The target was a DUF3877 family protein from Butyricicoccus, possibly just one domain of it. The site was a stretch of beta strands bordered by helices and loops, mixing aromatic, aliphatic and charged side chains. The binder was a 126-residue nanobody, numbered here sequentially rather than by an antibody scheme. All structures and binding effects below were computed, and none was measured.

Target sequence: MNYEALTQNLIGMVKESQIKLGYTKTPIHLYFPAQAICHLLDTQASPAQLEQILADFSQSVRDVLGTLTISVKDEMFCITVPEKGVEYVHDNVETSGFLEEFIACMSKPERTIEDITAVFRKYSDQVVVQTPNSNTDEFDYLIYFADGKPDAYRYCIHDEMGQLIYHRFTQKEFETFGF

Starting nanobody: EVQLVESGGGLVQAGDSLRLSCTASGRISSDRADAWFRQAPGKEREFVSVIFWEYGFTDYADSVRGRFSISADSAKNTVYLQMNSLKPEDTAVYYCAVMDLLGGSFSIGLKDDFHWGQGTQVTVSS

Predicted starting complex, target first:
């Protein structure tokens, strides 16, 4: 099973949360639909089977992230990263500065998609901006760096009358979407 | 623009119950999380409870687990926080917040992923 893909996803989510909220030593709650976990791990499993798989995964990352807490209802999992893992990510995971600038831009009350795109273009001339072919209700723009530099995330942006909200996904995670 | 209006706060005695409501107006995805946060004087805003509408998943801060219950009414675009067995340490301004999910993995952010309400005061006297 691809524990590395899930590990990198967890680390990326913790770092993003730290940039958005500021660093604290408190545990961070991360939420996963069961199908997203299955795809990251390259496996097919029921929610009950995933609980055991995630217990085994937690042991594999314990020295770096600490003991993960796992909870589930129906097909939604919560993985809680303890203080050890939160501190590890803060102390050892560096960024290019792009994510910080992107988040700062998203926080502005009157930013536009052009403002957001300009932030991407400050960091690369390999920026892709697309609209989804089949489902505009989910998000309005997909933005990413074609060569994966400075990061390989796919940025999904929803624009509701000038109010922008975003989610970013690893490329592997994004491959589960039918866009 | 999305607007969130909280109601139901007030002054109560320890042991009492209150029910907070948060009604959203404007366009919000049906694939969303609604959350309650609270901020006591001199403290950071802290997570209280979350509901993930599409999944029926609920979660709670340890300090309120077993006493508070979150629920939603999609027909009214409204989320409720039922607060039972209130304690003086529950005194805070309570904020509702809404985050669009998009069906992927995510974290609960406090700034950029949420639309915030203005807050409603809850005061629990001993």
């Amino acid at each position: 099973m691809n524990y590395e893909a899930l590990t990198q996803n967890l680390i990326g989510m913790v770092k993003e949360s730290q940039i958005k909220l500021g660093y604290t030593k408190t545990p961070i709650h991360l939420y996963f639909p069961a199908q997203a976990i299955c795809h990251l791990l390259d496996t097919q499993a029921s929610p009950a089977q995933l609980e055991q798989i995630l217990a085994d995964f937690s042991q594999s990352v314990r020295d770096v992230l600490g003991t993960l807490t796992i909870s589930v209802k129906d097909e939604m999992f919560c993985i809680t990263v303890p203080e050890k893992g939160v501190e590890y990510v803060h102390d050892n995971v560096e960024t290019s500065g792009f994510l910080e600038e992107f988040i700062a831009c998203m926080s502005k009350p009157e930013r536009t998609i052009e403002d957001i795109t300009a932030v991407f273009r400050k960091y690369s001339d390999q920026v892709v901006v697309q609209t989804p072919n089949s489902n505009t209700d989910e998000f309005d723009y997909l933005i990413y760096f074609a060569d994966g530099k400075p990061d390989a995330y796919r940025y999904c942006i929803h624009d509701e009358m000038g109010q922008l909200i975003y989610h970013r996904f690893t490329q592997k995670e994004f491959e589960t979407f039918g866009f | 623009e999305v607007q969130l209006v909280e109601s139901g706060g007030g002054l109560v005695q320890a042991g009492d119950s209150l029910r907070l409501s948060c009604t959203a107006s404007g366009r919000i995805s049906s694939d969303r999380a609604d959350a309650w946060f609270r901020q006591a004087p001199g403290k950071e805003r802290e997570f209280v409870s979350v509901i993930f509408w599409e999944y029926g998943f609920t979660d709670y801060a340890d300090s309120v687990r077993g006493r508070f219950s979150i629920s939603a009414d999609s027909a009214k675009n409204t989320v409720y926080l039922q607060m039972n067995s209130l304690k003086p340490e529950d005194t805070a301004v309570y904020y509702c917040a809404v985050m669009d999910l998009l069906g992927g993995s995510f974290s609960i952010g406090l700034k950029d992923d949420f639309h915030w309400g203005q807050g409603t005061q809850v005061t629990v006297s001993s």

Each candidate carried one substitution and was compared with the template, meaning the best design up to that point.

## Candidate 1: position 114

F to Y at position 114, in CDR3, was expected to enhance affinity greatly. The starting nanobody had no reliable modelled placement, so there were no earlier contacts to compare. Y114 only grazed target I165, too little to explain the gain. This candidate became the template.

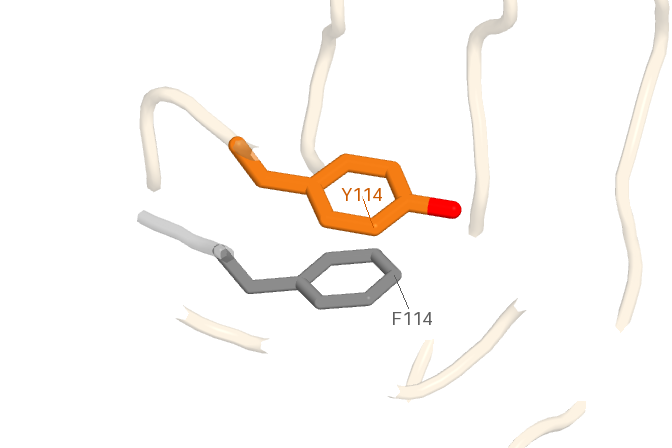
F to Y at position 114, with the old side chain gray and the new one orange; target residues, blue in these close-ups, are too distant to appear here. In every panel, a dashed line is a polar contact in that particular model; some don't hold up in repeat predictions, and the text doesn't count them.

## Candidate 2: position 106

Predicted affinity decreased with F to Y at position 106, in CDR3. Both residues made the same backbone hydrogen bond to target Y31, and the hydroxyl added no contact. Elsewhere, binder D112 lost its backbone pairing with target Y166, which may have been the cost. The template kept F106.

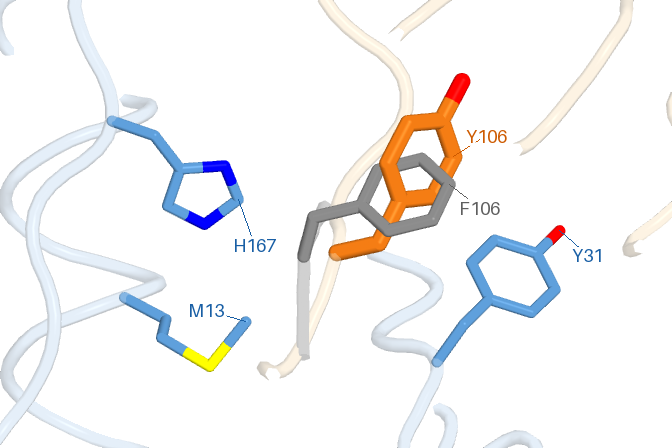
F to Y at position 106, beside target M13, Y31 and H167.

## Candidate 3: position 102

L to Y at position 102, also in CDR3, was predicted to be damaging. Leucine rested against target E138 and F169. Tyrosine kept these, reached H158 and F177, and hydrogen-bonded to the E138 backbone. However, binder D59 lost its hydrogen bond to target H29, and binder D112 lost its hold on target Y166. Those distant losses apparently outweighed the local gains, and leucine stayed.

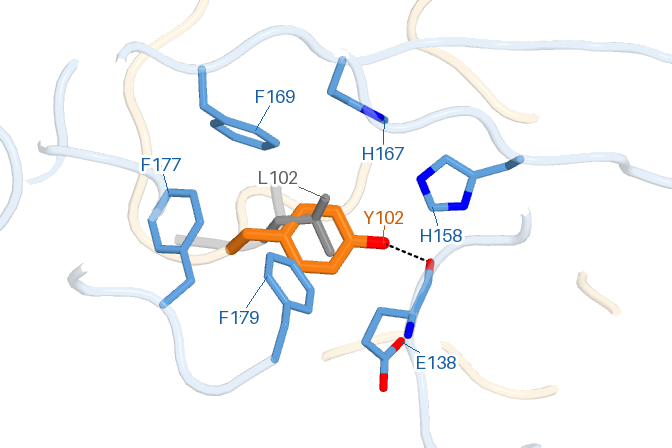
L to Y at position 102, among target E138, H158, F169 and F177.

## Candidate 4: position 113

D to K at position 113, in CDR3, was expected to reduce affinity sharply. Aspartate formed a salt bridge with target K20, though it also lay near the like-charged E16. Lysine merely brushed target K20 and Y166. The nanobody shifted, losing hydrogen bonds from its D59 to target H29 and its S105 to target E173. A positive charge beside K20 was a plausible cause, and the substitution was dropped.

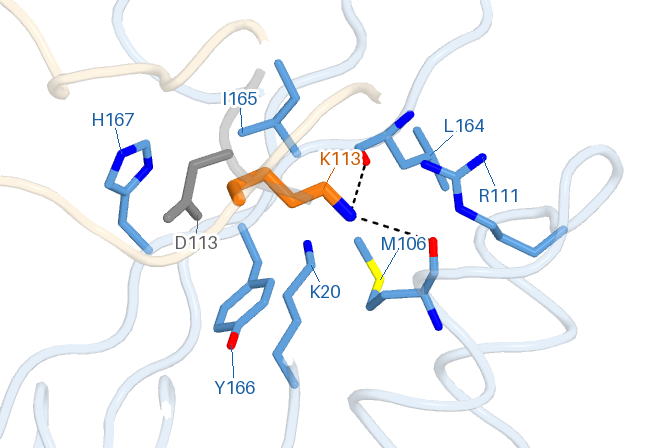
D to K at position 113, near target K20, Y166 and H167.

## Candidate 5: position 113

With D to F at position 113, predicted affinity increased greatly. Phenylalanine gave up the salt bridge to target K20 and made no lasting target contact. The binder repositioned, bringing its V50 onto target Y31, its F106 onto target F177 and its S107 into a hydrogen bond with target N9, while some other packing was lost.

The salt bridge was evidently dispensable. A neutral residue may have helped by avoiding repulsion from both target E16 and K20, or by reshaping the loop. This became the template, carrying F113 and Y114.

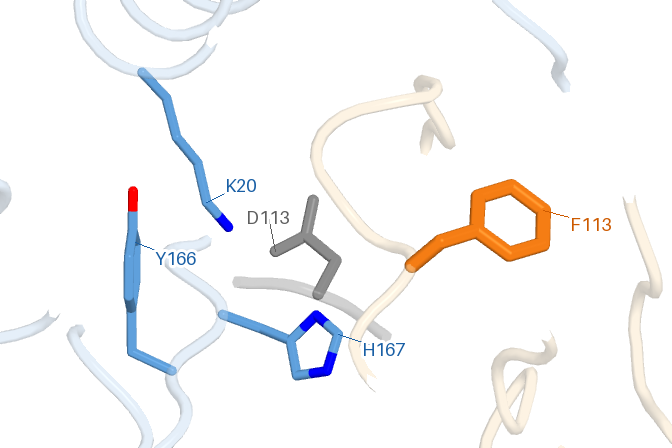
D to F at position 113, near target K20, Y166 and H167.

## Candidate 6: position 109

G to D at position 109, in CDR3, was predicted to be severely damaging. Glycine lay lightly against target M13 and L30. Aspartate hydrogen-bonded to target S17 and met L21, but the binder moved, losing contacts with target Y31, H29 and F169 while gaining others. A carboxylate probably suited these greasy surroundings poorly, or the loop needed glycine's flexibility. Glycine was retained.

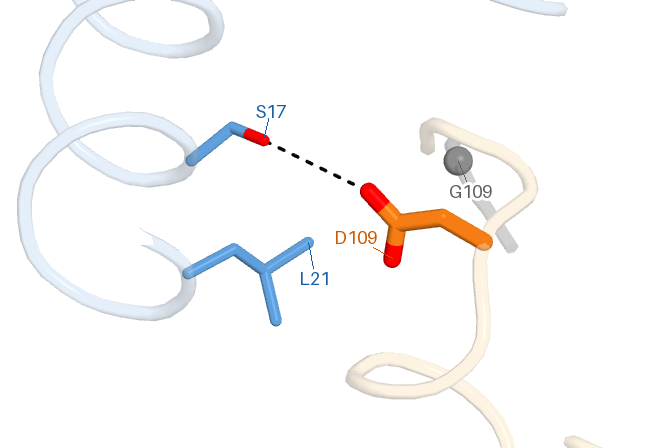
G to D at position 109, with target S17 and L21 and the old binder overlaid on the new pose.

## Candidate 7: position 106

F to Y at position 106, now on the F113 template, was expected to enhance affinity. Phenylalanine had been lying against target F169, E173 and F177. In a shifted pose, tyrosine packed against target H167 and F169 and paired its backbone with Y31. Binder L102 gained target C156 and F169, although binder S107 lost target N9 and M13.

The same substitution had lowered predicted affinity in candidate 2. The likely difference was that it restored the Y31 pairing here, whereas that pairing already existed there. Y106 joined the template.

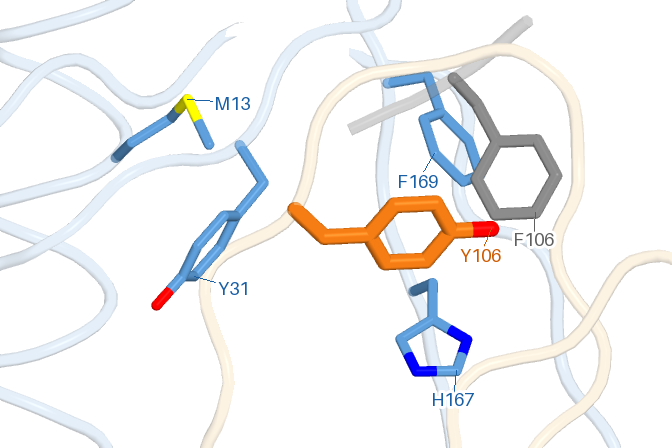
F to Y at position 106, with target M13, Y31, H167 and F169 and the old binder overlaid on the new pose.

## Candidate 8: position 102

L to Y at position 102 was predicted to be tolerated on this template, with no clear gain. Leucine now nestled among target E138, F139, C156, F169 and F177. Tyrosine kept all but C156 and hydrogen-bonded to H158 and the E138 backbone, while binder D112 stopped packing against target H167. The exchange seemed to balance out, so L102 remained.

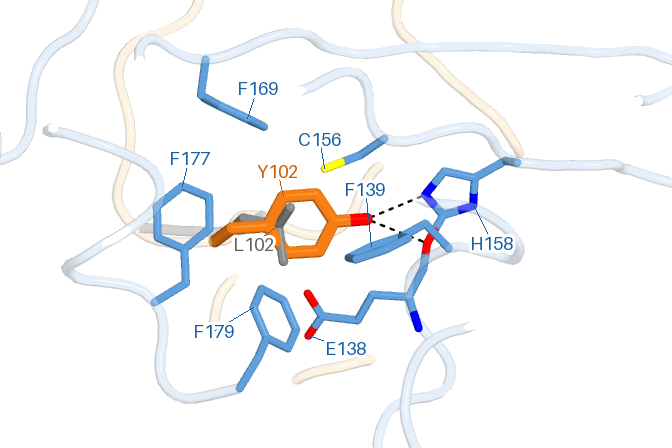
L to Y at position 102, surrounded by target E138, F139, C156, H158, F169 and F177.

## Candidate 9: position 104

Predicted affinity fell steeply with G to R at position 104, in CDR3. Glycine sat just within reach of target Y31, P33, A36, F169, E173 and F177. Arginine packed only against F177, and the accompanying shift pulled binder L102 off target C156, F169 and F177. There was probably no room for a long side chain in the original arrangement. The template was unchanged.

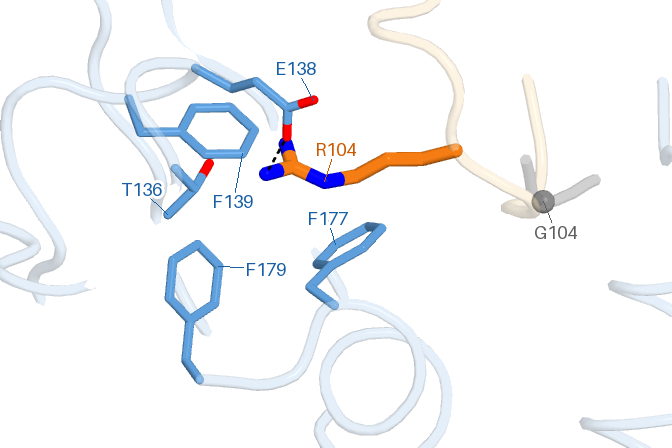
G to R at position 104, with target E138, F139, F177 and F179 and the old binder overlaid on the new pose.

## Candidate 10: position 100

D to R at position 100, in CDR3, left predicted affinity about the same. Aspartate sat near the like-charged target E138, whereas arginine packed against it and formed a salt bridge. The contacts did not explain why this brought no benefit, though competition from water can make surface salt bridges worth little. D100 was kept.

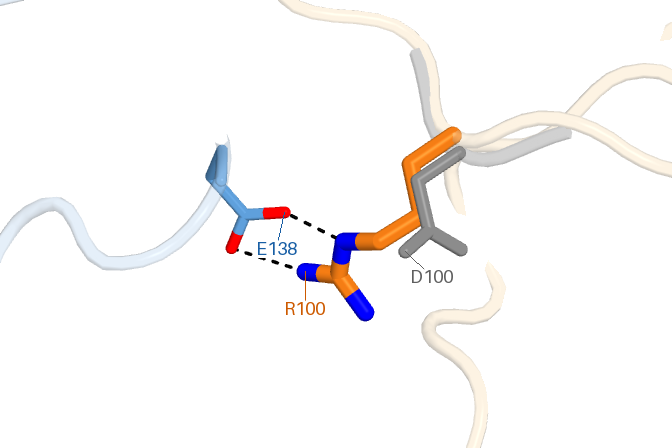
D to R at position 100, next to target E138.

## Candidate 11: position 107

S to N at position 107, in CDR3, was predicted to be neutral. Serine skimmed target M13, H29, L30 and Y31, and asparagine hydrogen-bonded to the M13 backbone. The new bond may only have repaid the cost of taking the amide out of water. Serine stayed.

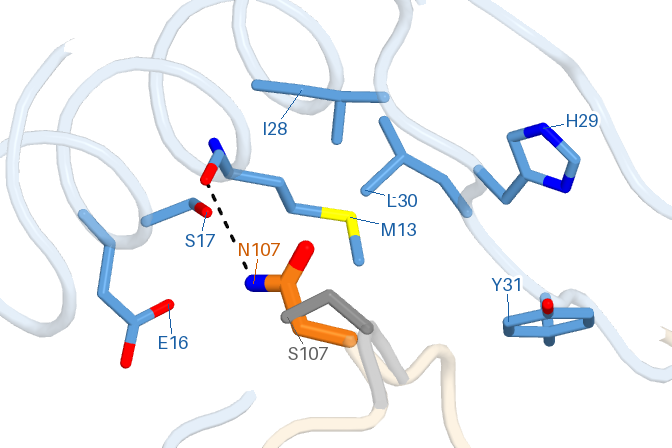
S to N at position 107, near target M13, H29, L30 and Y31.

## Candidate 12: position 57

A large decrease in predicted affinity followed F to K at position 57, in CDR2. The ring had covered target Y31, V72, K73, M76 and C78. Lysine kept only K73 and M76, adding a hydrogen bond to S71. Binder D59 also lost its bond to target H29, and binder D112 let go of target H167. A flexible, charged chain was presumably a poor cover for this largely nonpolar patch, and F57 was retained.

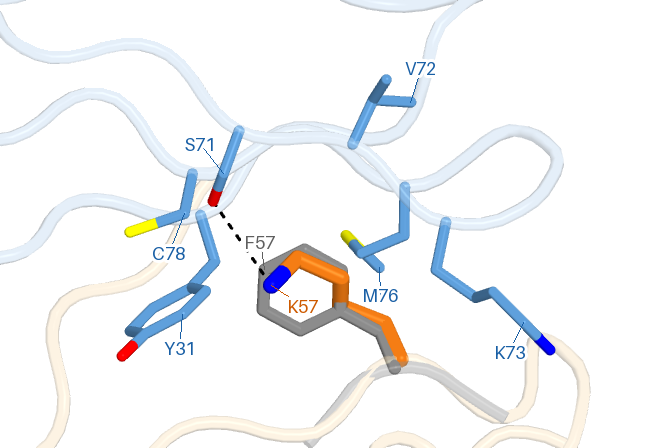
F to K at position 57, against target Y31, S71, V72, K73, M76 and C78.

## Candidate 13: position 104

G to W at position 104 was expected to reduce affinity substantially. Where glycine had made only light contacts, tryptophan packed against target Y31, F32, P33 and M76. The nanobody moved, gaining framework contacts but separating its Y55, F57 and L102 from target E75, V72 and F139, respectively. Since arginine had also displaced the binder, bulk looked like the shared problem. Glycine stayed.

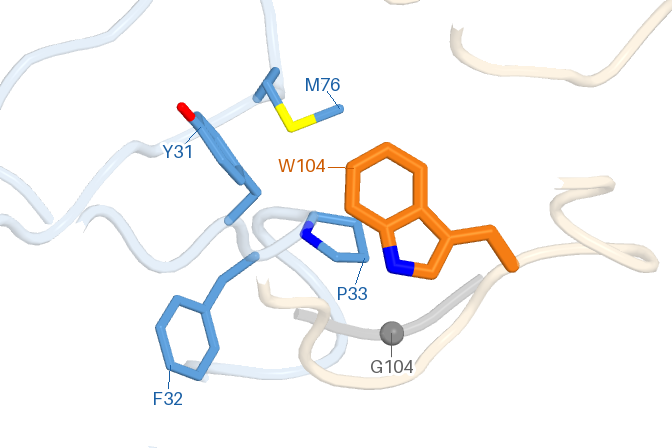
G to W at position 104, with target Y31, F32, P33 and M76 and the old binder overlaid on the new pose.

## Candidate 14: position 106

Y to W at position 106 was predicted to be damaging. Tryptophan kept target F169 and reached F177, but lacked tyrosine's packing against H167 and backbone pairing with Y31. As the pose changed, binder L102 lost target F139, C156 and F169. The larger ring probably could not fit while the backbones stayed paired, and the template kept tyrosine.

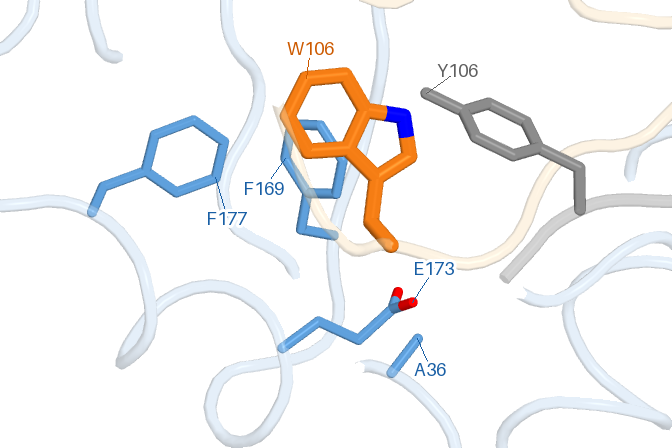
Y to W at position 106, with target A36, F169, E173 and F177 and the old binder overlaid on the new pose.

## Candidate 15: position 114

Predicted affinity hardly changed with Y to H at position 114. Tyrosine by now lay against target H158, I165 and H167, and histidine kept H158 and I165. A smaller polar ring seemed sufficient but offered no advantage, so Y114 remained.

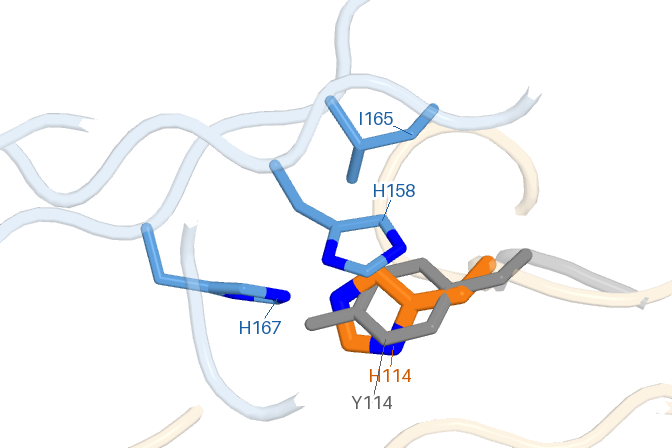
Y to H at position 114, beside target H158, I165 and H167.

## Candidate 16: position 56

G to D at position 56, in CDR2, was predicted to be tolerated without improving affinity. Glycine's backbone hydrogen bond to target K73 gave way to packing and a salt bridge with the same lysine. Binder R27 also gained a salt bridge to target D137. These charge pairs may simply have offset the lost bond, and the substitution was not carried forward.

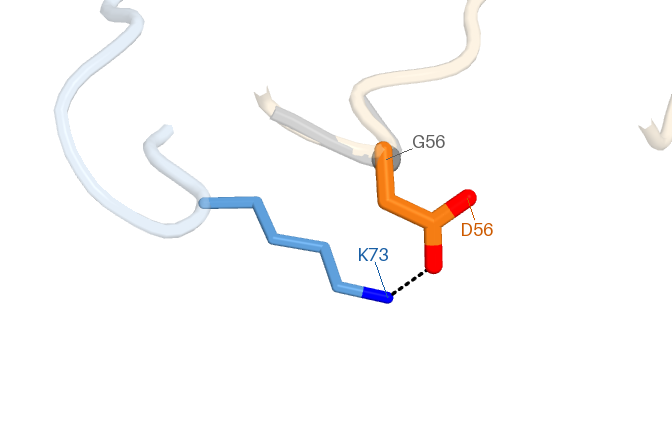
G to D at position 56, next to target K73.

## Candidate 17: position 105

S to F at position 105, in CDR3, was expected to reduce affinity. Serine fitted against target M13 and F32 and hydrogen-bonded to E173 through both backbone and side chain. Phenylalanine lay against target P33, Q35 and A36 instead, and the shift drew binder L102 away from target F139, C156 and F177. Both serine's small size and its hydroxyl probably mattered, and it was kept.

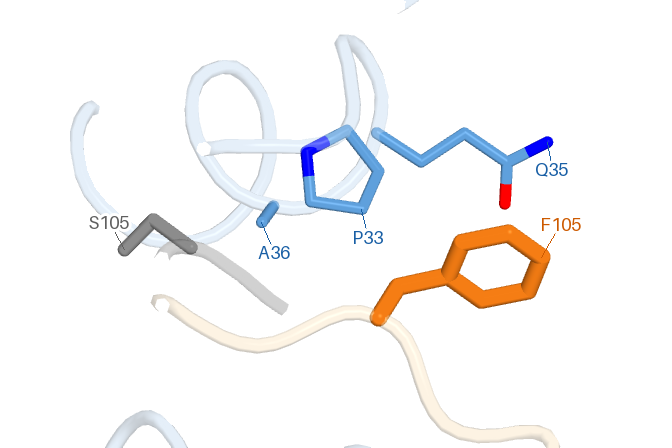
S to F at position 105, with target P33, Q35 and A36 and the old binder overlaid on the new pose.

## Candidate 18: position 102

L to Q at position 102 made no clear difference to predicted affinity. Glutamine preserved leucine's contacts with target E138, F139, F169 and F177, missing only C156. The pocket apparently did not require a purely hydrophobic occupant. The template was left as it was.

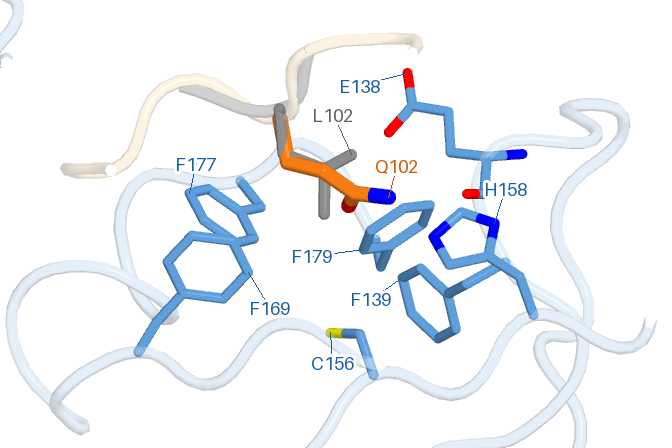
L to Q at position 102, among target E138, F139, C156, F169 and F177.

## The final design

Candidate 7 was the best overall, combining F to Y at position 114, D to F at position 113 and F to Y at position 106. Its predicted affinity was far above that of the start, and its interface was modelled with confidence.

Final sequence: EVQLVESGGGLVQAGDSLRLSCTASGRISSDRADAWFRQAPGKEREFVSVIFWEYGFTDYADSVRGRFSISADSAKNTVYLQMNSLKPEDTAVYYCAVMDLLGGSYSIGLKDFYHWGQGTQVTVSS

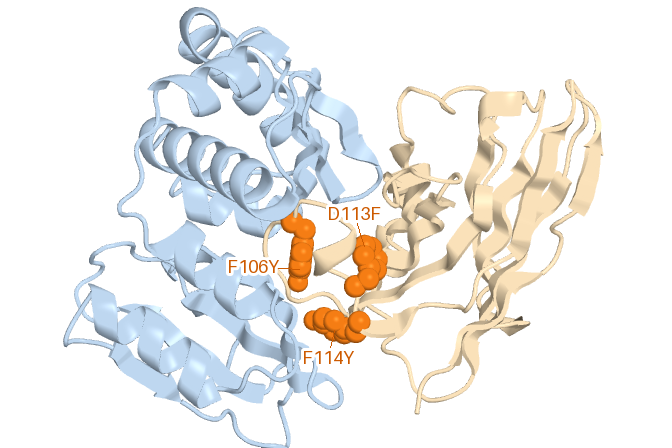
The final complex, with the target pale blue, the binder pale orange and the side chains that differ from the start shown as orange spheres.

## What the predictions favored

In CDR2, the predictions favored an aromatic ring at 57 over the target patch around Y31, V72 and M76. Binder F52 and Y55 extended that packing, and D59 hydrogen-bonded to target H29 and Y31, though these three positions were never varied.

In CDR3, they favored glycine at 104 and 109, a small hydroxyl-bearing residue at 105 facing target E173, and tyrosine at 106 once F113 was present, with its backbone paired to target Y31. Position 102 needed to stay seated among target F139, F169 and F177, where leucine, glutamine and tyrosine all served in the final template. Phenylalanine was preferred to either charge at 113, and tyrosine or histidine suited 114, against target H158 and I165. Binder K111 and D112, also never varied, held target K20, with D112 reaching H167 as well.

The changes to avoid were bulk at 104 or 105, tryptophan at 106, aspartate at 109 and lysine at 57 or 113. Added salt bridges or hydrogen bonds at 56, 100 and 107 brought no predicted gain. Keeping both loops seated appeared to matter more than adding contacts at any one residue.